# Minibinder design against a DUF1428 domain-containing protein

The target is a DUF1428 domain-containing protein from Pseudomonadota.

Target sequence: MAYIDGVLVPVPVAEQENYAAWTARVSPLFLEYGATRVFDGWGDDIKDGKINDMRTAVVAAQQENVVFSWIEWPSKAVRDEGWEKLMADPRMNESGQPPFDGTRMIFGGFAPIVDISIKNGNPS

Starting binder sequence: PGFIEFFLRMLRDLERQAERVMGRRERRRFVRRVRRLMRELERLERKFRRGEADERDEEELNRVKREAAELMRINREAARRAENQ

Co-folded model of the target and the binder:
């Protein structure tokens, strides 16, 4: 079952192309160190909440959209070692500055409770 | 810099984890190392943000990152020991 790092961050709408270019440079490094998938999603249909929502969770401004991303790992052990190696890799800081305010990024690791998928053959 | 902020959050998390997985003497030494690296990263962040960083500062950032990786490994090993008790 996959272990997931989940990420939510506000990105100025004007920076969408710069964000896409940045994540295209950074995401392959995760695969090199054992991640099995990186998904990066540009907000398309984010719902307003009465108490909170994805925009308020990251203090998104009017001209900002929200990116929801995740990194799939085969296990927590692989993920922990992968982050250790990524930390030491100079390519992480050489990939350029992300076009967003990192202080509003929120992220964390999630162990699967349910992990079901549709594939030819068996559920994953 | 989003990356330096990310690294600072990772280091702060190591400090908190050490409270749960290390004995008092080991924890004190570990936390001292973590806090020193956080101060070094904050200093480097200011230089990079102001455009004042040079090649030495870039080499220093890479050194700090390698030591941070070592601390992450040490914390993982301590967590493994705690689970086996």

All structures and binding effects described here are predicted by computation, and none has been measured in a laboratory.

## The N-terminal loop and helices 1 and 3

Grafting F3M onto the starting design, the first incumbent, is predicted to leave its grip on the target about the same. F3, in the binder's N-terminal loop, rests against target W22, V26 and M92. Methionine keeps W22 and M92 but lets go of V26, while binder R9, M10 and R76 pick up contacts with target M105, F107 and E81, respectively. A long, flexible hydrophobic chain seems an adequate substitute for the ring, but the incumbent keeps F3.

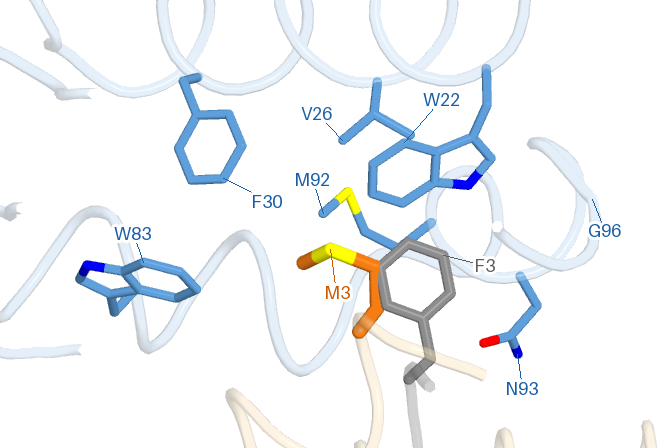
F3M is shown with target residues including W22, V26 and M92, with the old side chain in gray, the new one in orange and the target's residues in blue. Throughout, dashed lines are the polar contacts of just the one model drawn; the text counts only contacts that most of the models share.

R66K, in binder helix 3, has a neutral predicted influence on binding. Arginine only grazes target A88, and lysine does the same, although a few contacts shift along binder helix 1. Exchanging one long, positive side chain for another probably matters little at the rim of the interface. The change is not kept.

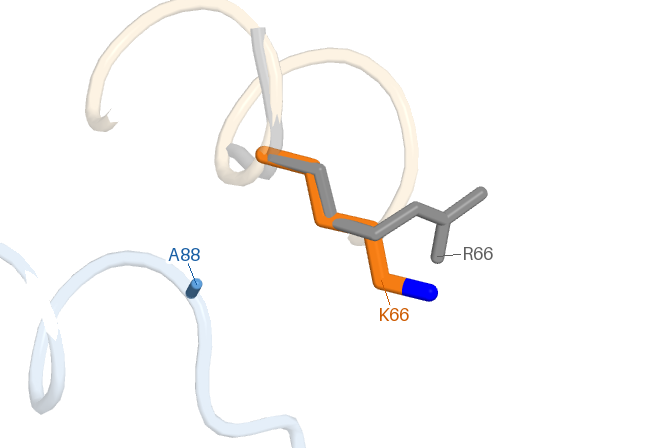
R66K is shown beside target A88.

The predicted affinity conferred by F6L exceeds that of the incumbent. In binder helix 1, phenylalanine lies against target W83, M105 and F107, and leucine reaches the same residues. Nearby, binder M10 gains contact with F107 as R9 loses it, and binder A69 parts from target M87. With its partners unchanged, the smaller leucine may simply fit this hydrophobic patch more comfortably than a rigid ring. The mutant becomes the incumbent.

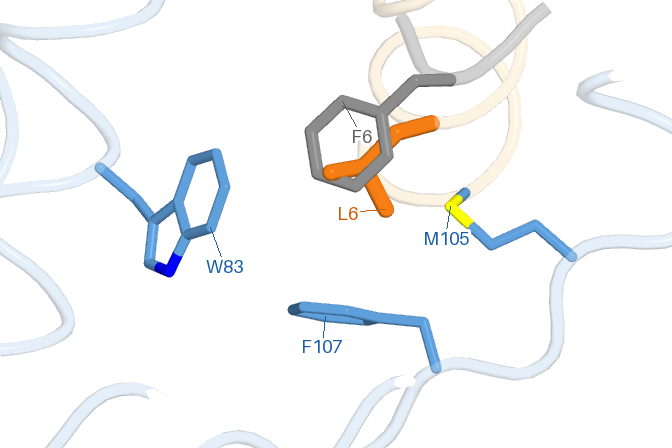
F6L is shown with target W83, M105 and F107.

If the binder takes on A69K, its engagement with the target will likely be severely impaired. A69, in helix 3, sits against target E84. Lysine touches both E84 and A88 but forms no salt bridge. Binder R73 gains a backbone hydrogen bond with E84, yet K65 loses its bond to the backbone of target D89, N62 leaves target P90 and M10 leaves target F107. The long side chain probably disturbs the seating of helix 3, and A69 stays.

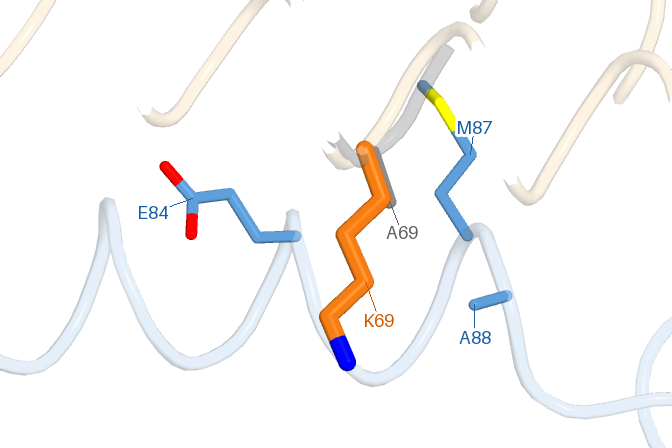
A69K is shown with target E84, M87 and A88.

## Helix 2 and the face of helix 1

Grafting F48S onto the incumbent leaves its predicted grip essentially unchanged. F48, in binder helix 2, only brushes target Q97, as does serine. Elsewhere, binder F7 gains target M92, and binder A69 gains target M87 as M10 loses it. Losing a whole aromatic ring at no clear cost suggests that this position contributes little to the interface. The incumbent retains F48.

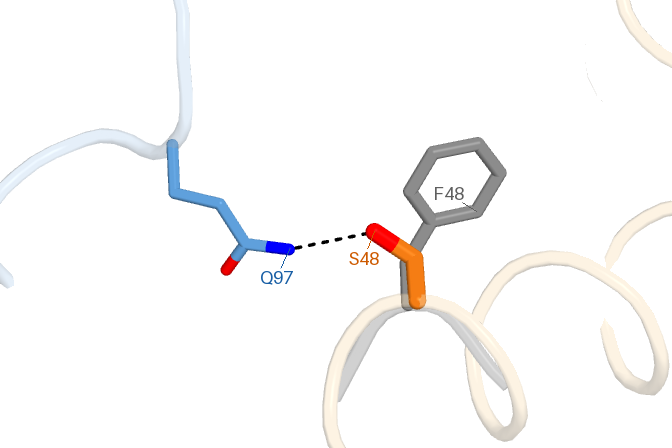
F48S is shown beside target Q97.

L6Q, in binder helix 1, strongly disfavors binding in the model. Leucine touches target W83, M105 and F107, whereas glutamine keeps M105 and F107 but loses W83. Its amide also gains no hydrogen bond to the target. A polar group that sheds water without finding a new partner is costly, which plausibly explains the result on this hydrophobic patch. L6 stays.

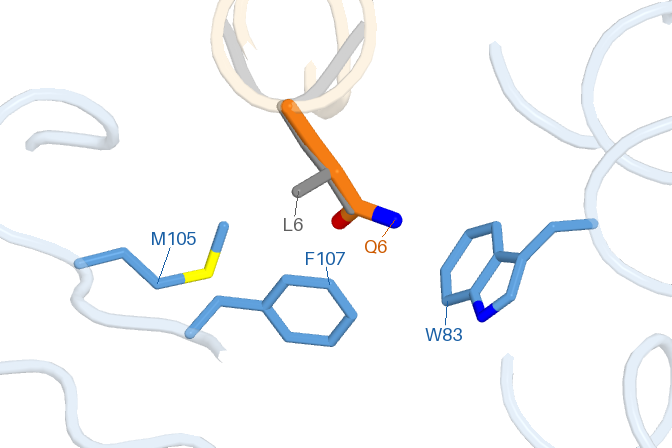
L6Q is shown with target W83, M105 and F107.

The computed affinity with R9L roughly equals that of the incumbent. From binder helix 1, arginine donates hydrogen bonds to the backbone of target G102, T103 and M105, and also leans against M105. Leucine gives all this up and merely skims target F107, while binder P1 and A69 gain contact with target Q97 and M87, respectively. The arginine's bonds may be worth less than they appear, perhaps because they largely replace bonds to water. The change is not adopted.

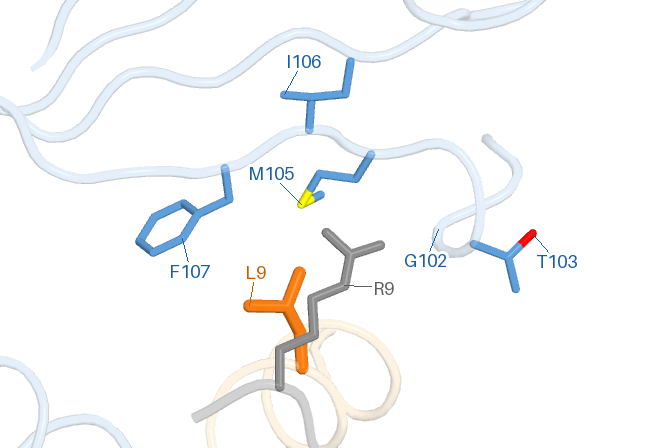
R9L is shown with target G102, T103, M105, I106 and F107.

## Helix 3 along the target's E84 to N93 stretch

With K65I, the binder's engagement with the target is expected to be greatly impaired. Lysine lies against target M87 and N93, and hydrogen bonds to N93 and to the backbone of M87 and D89. Isoleucine retains only the nonpolar contact with M87. Binder N62 also loses target P90, though P1 gains target G96. A branched hydrocarbon offers nothing to the polar groups here and may crowd them, so K65 remains in the incumbent.

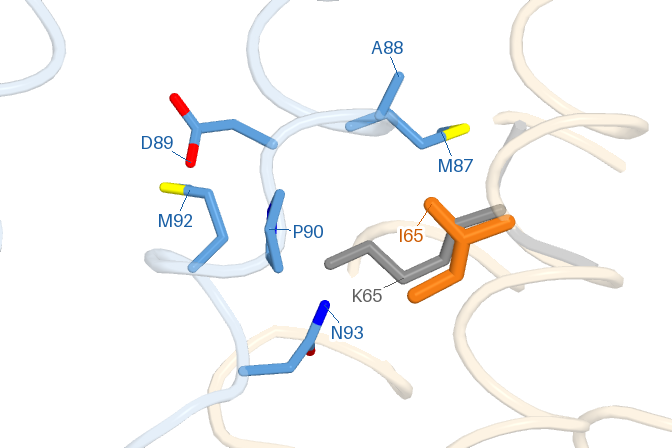
K65I is shown with target residues including M87, D89 and N93.

Grafting A69W onto the incumbent is predicted to loosen its grip drastically. Alanine fits against target E84, but with tryptophan the model yields no reliable placement, so its contacts cannot be described. Taken with the lysine mutant, the result suggests that binder helix 3 passes too close to the target here to admit a large side chain, whether charged or aromatic. A69 is retained.

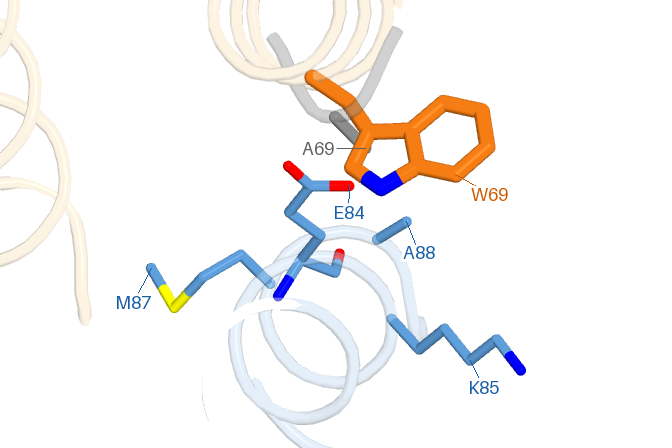
A69W is shown with target E84, K85, M87 and A88.

R76K, further along binder helix 3, disfavors predicted binding. Both arginine and lysine form a salt bridge with target E84, so the charge pairing survives. The losses fall elsewhere: binder M72 leaves target W83, M10 leaves target F107, and R9 loses its bond to the backbone of target T103. Arginine's longer reach and broader charged group may hold the bridge in a geometry that better suits the rest of the interface. R76 stays.

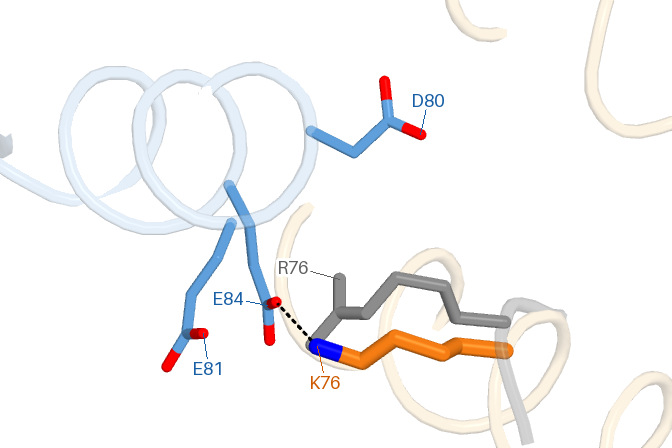
R76K is shown with target D80, E81 and E84.

The modelled affinity conferred by L61I trails that of the incumbent. Leucine, in binder helix 3, rests against target N93, whereas isoleucine scarcely reaches it. The two have the same atoms, but isoleucine branches closer to the backbone. Leucine's branched tip probably covers N93 better, so shape appears to matter even when hydrophobicity hardly changes. The incumbent keeps L61.

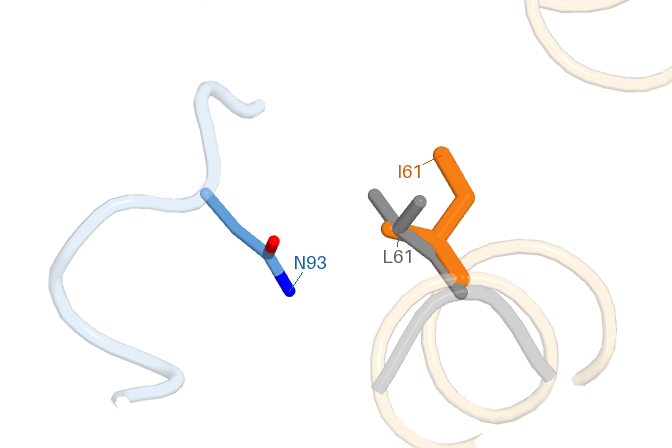
L61I is shown beside target N93.

If the binder takes on N62H, its engagement will likely be impaired. Asparagine touches target P90 and hydrogen bonds to target N93. Histidine keeps the P90 contact but loses the bond, and binder K65 also loses its bond to the backbone of target D89. Although histidine can form hydrogen bonds, its ring apparently cannot reproduce the geometry of the compact amide. The change is dropped.

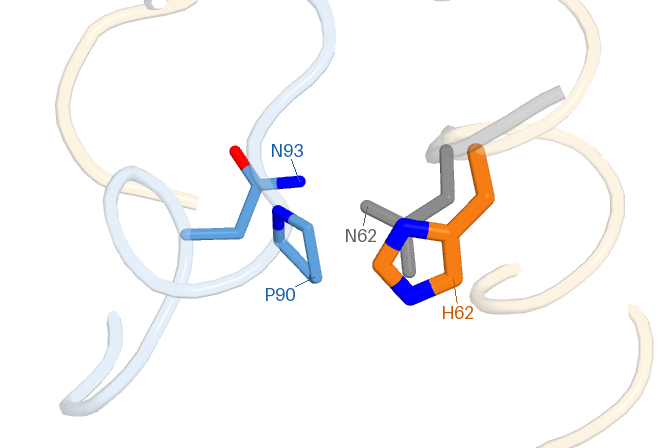
N62H is shown with target P90 and N93.

Grafting K65S onto the incumbent improves its predicted grip. Serine gives up lysine's bonds to the backbone of target M87 and D89, but still touches M87 and still hydrogen bonds to target N93. Binder A69 now meets target M87 and A88, and P1 meets target G96, so the smaller residue may let the binder settle closer. Isoleucine lost the same backbone bonds and fared far worse, which points to small size and the retained N93 bond as serine's likely advantages. The mutant becomes the incumbent, carrying F6L and K65S.

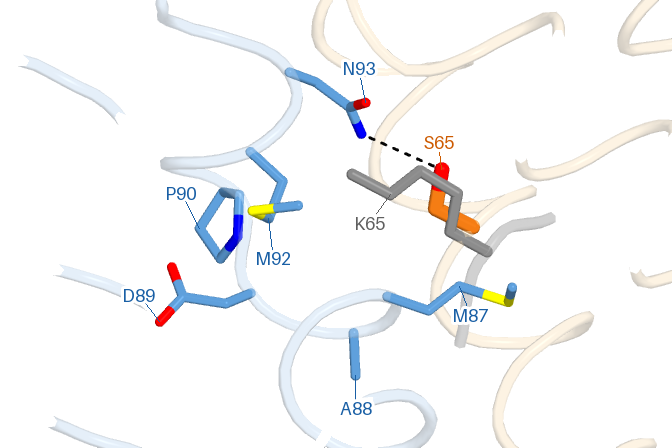
K65S is shown with target residues including M87, D89 and N93.

## The N-terminal loop at W22 and M92 of the target

F3L, in the binder's N-terminal loop, is computed to disfavor binding. In this incumbent, phenylalanine reaches target W22, V26, F30 and M92, while leucine reaches only W22 and M92. Binder P1 loses target G96, and F48 gains target Q97. Methionine kept the same partners as leucine without a penalty, albeit in the starting design, so contacts alone do not explain the difference. Leucine's shorter, branched shape may fill the site less well, and F3 stays.

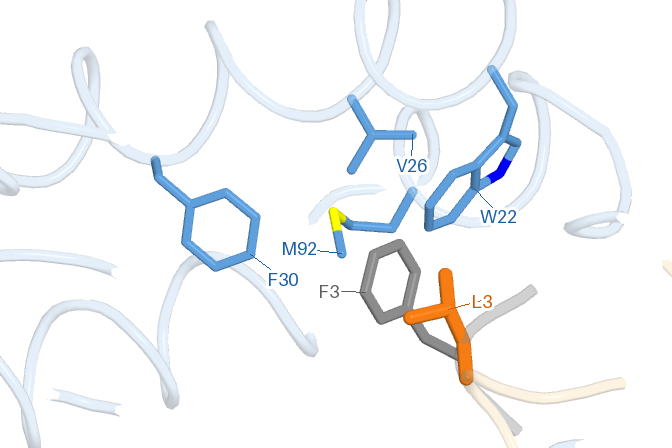
F3L is shown with target W22, V26, F30 and M92.

The predicted affinity conferred by F3S falls far below that of the incumbent. Serine still touches target M92 and adds hydrogen bonds to its backbone and to target N93, but it abandons W22, V26 and F30. The new polar contacts apparently cannot repay the loss of hydrophobic burial. Across the residues tried here, a large nonpolar side chain with enough reach seems to be the requirement. The change is rejected.

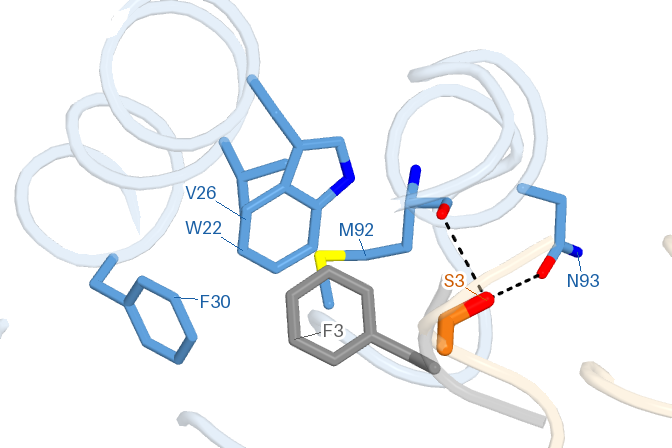
F3S is shown with target W22, V26, F30, M92 and N93.

## Side chains along helices 3 and 1

If the binder takes on R66A, its engagement with the target will likely be preserved. Arginine now lies against target A88, while alanine makes only glancing contact with M87 and A88. Since both lysine and alanine are tolerated, neither length nor positive charge seems necessary at this edge of helix 3. With no gain predicted, the incumbent keeps R66.

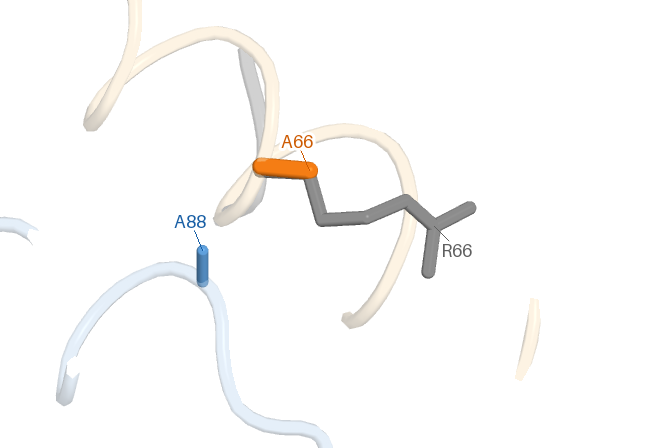
R66A is shown beside target A88.

Grafting E5D onto the incumbent makes no clear difference to its modelled grip. Glutamate, in binder helix 1, touches target G102 and T103, and the shorter aspartate touches only G102. Neither forms a salt bridge or hydrogen bond with the target. The T103 contact therefore looks dispensable, though the need for a negative charge remains untested. E5 is kept.

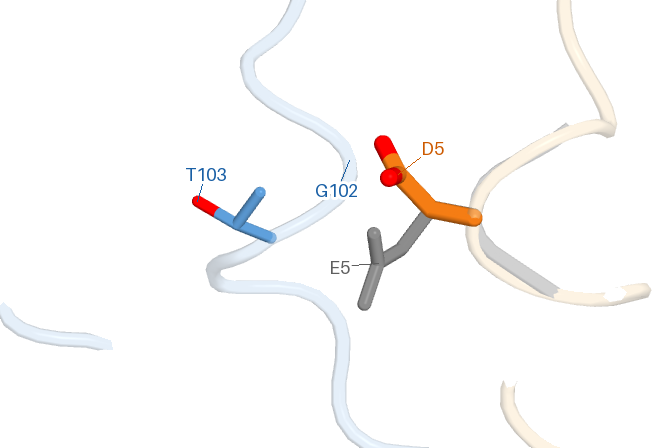
E5D is shown with target G102 and T103.

A68L, in binder helix 3, sharply disfavors binding in the prediction. Alanine and leucine both contact target M87, so the extra bulk finds no new partner. Meanwhile binder S65 loses M87 and R9 loses its nonpolar contact with target M105. Alanine probably already fills the available space, and leucine may wedge the surfaces apart despite facing a hydrophobic residue. A68 stays.

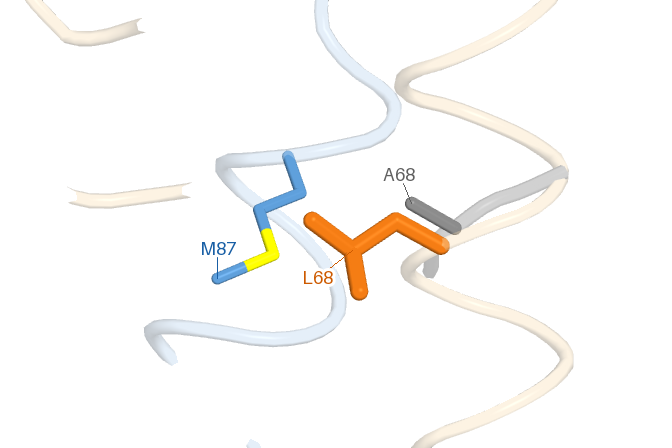
A68L is shown beside target M87.

L6K is expected to impair binding severely. Lysine retains leucine's contacts with target W83 and F107, but loses M105 and brings its positive charge close to target R79. Binder R9 gains F107 while losing its nonpolar contact with M105 and its bond to the backbone of target G102. Charge repulsion probably adds to the cost, already suggested by glutamine, of placing a polar group on this patch. The incumbent keeps L6.

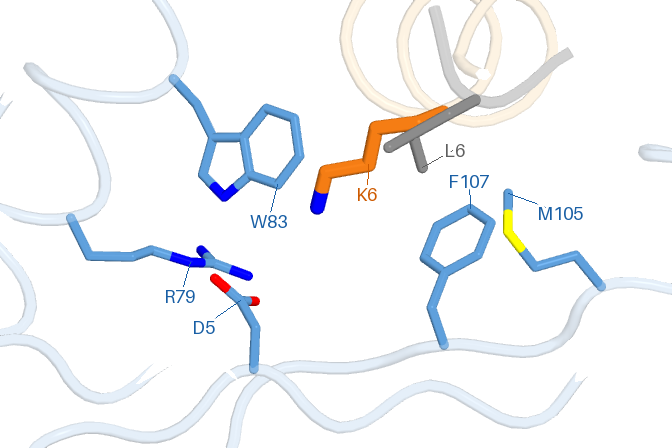
L6K is shown with target D5, R79, W83, M105 and F107.

## The resulting design and its interface

The best design overall carries F6L and K65S, each of which improved the prediction when introduced alone. Its predicted binding is far better than that of the starting design, and its interface is modelled with confidence.

Final binder sequence: PGFIELFLRMLRDLERQAERVMGRRERRRFVRRVRRLMRELERLERKFRRGEADERDEEELNRVSREAAELMRINREAARRAENQ

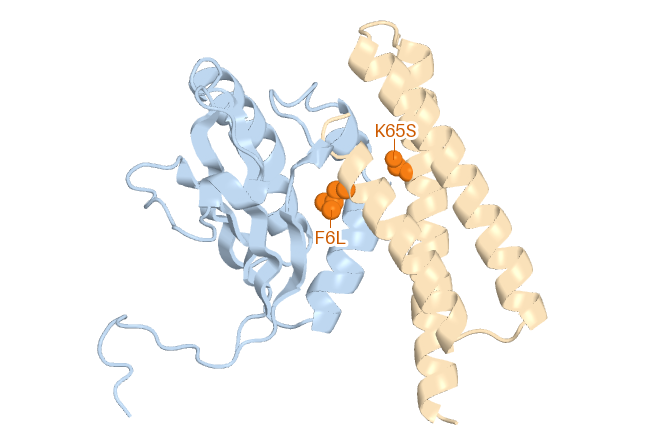
The whole final complex is shown with the target in pale blue, the binder in pale orange and the side chains that differ from the start as orange spheres.

The predictions favor hydrophobic anchors of the appropriate shape at binder positions 3 and 6. Position 3 suits phenylalanine against target W22, V26, F30 and M92, with methionine a possible alternative, leucine poorer and serine much poorer. Position 6 prefers leucine to phenylalanine against target W83, M105 and F107, and polar or positive residues are best avoided there. Binder F7, M10 and M72 extend the nonpolar surface over target M87, with M10 and M72 also meeting W83, though these positions are untested.

Along helix 3, the predictions favor small residues where the binder passes target M87: serine at 65, which also bonds to target N93, and alanine at 68 and 69. The larger replacements tried at 68 and 69, and isoleucine at 65, all carry heavy predicted penalties. Target N93 is also well served by binder L61 and N62, and target E84 by arginine rather than lysine at 76. Binder positions 5, 9, 48 and 66 tolerate the changes tried and look the most open to variation. Overall, the predictions favor filling the hydrophobic sites, keeping the hydrogen bonds to target N93 and leaving room for helix 3 to lie close.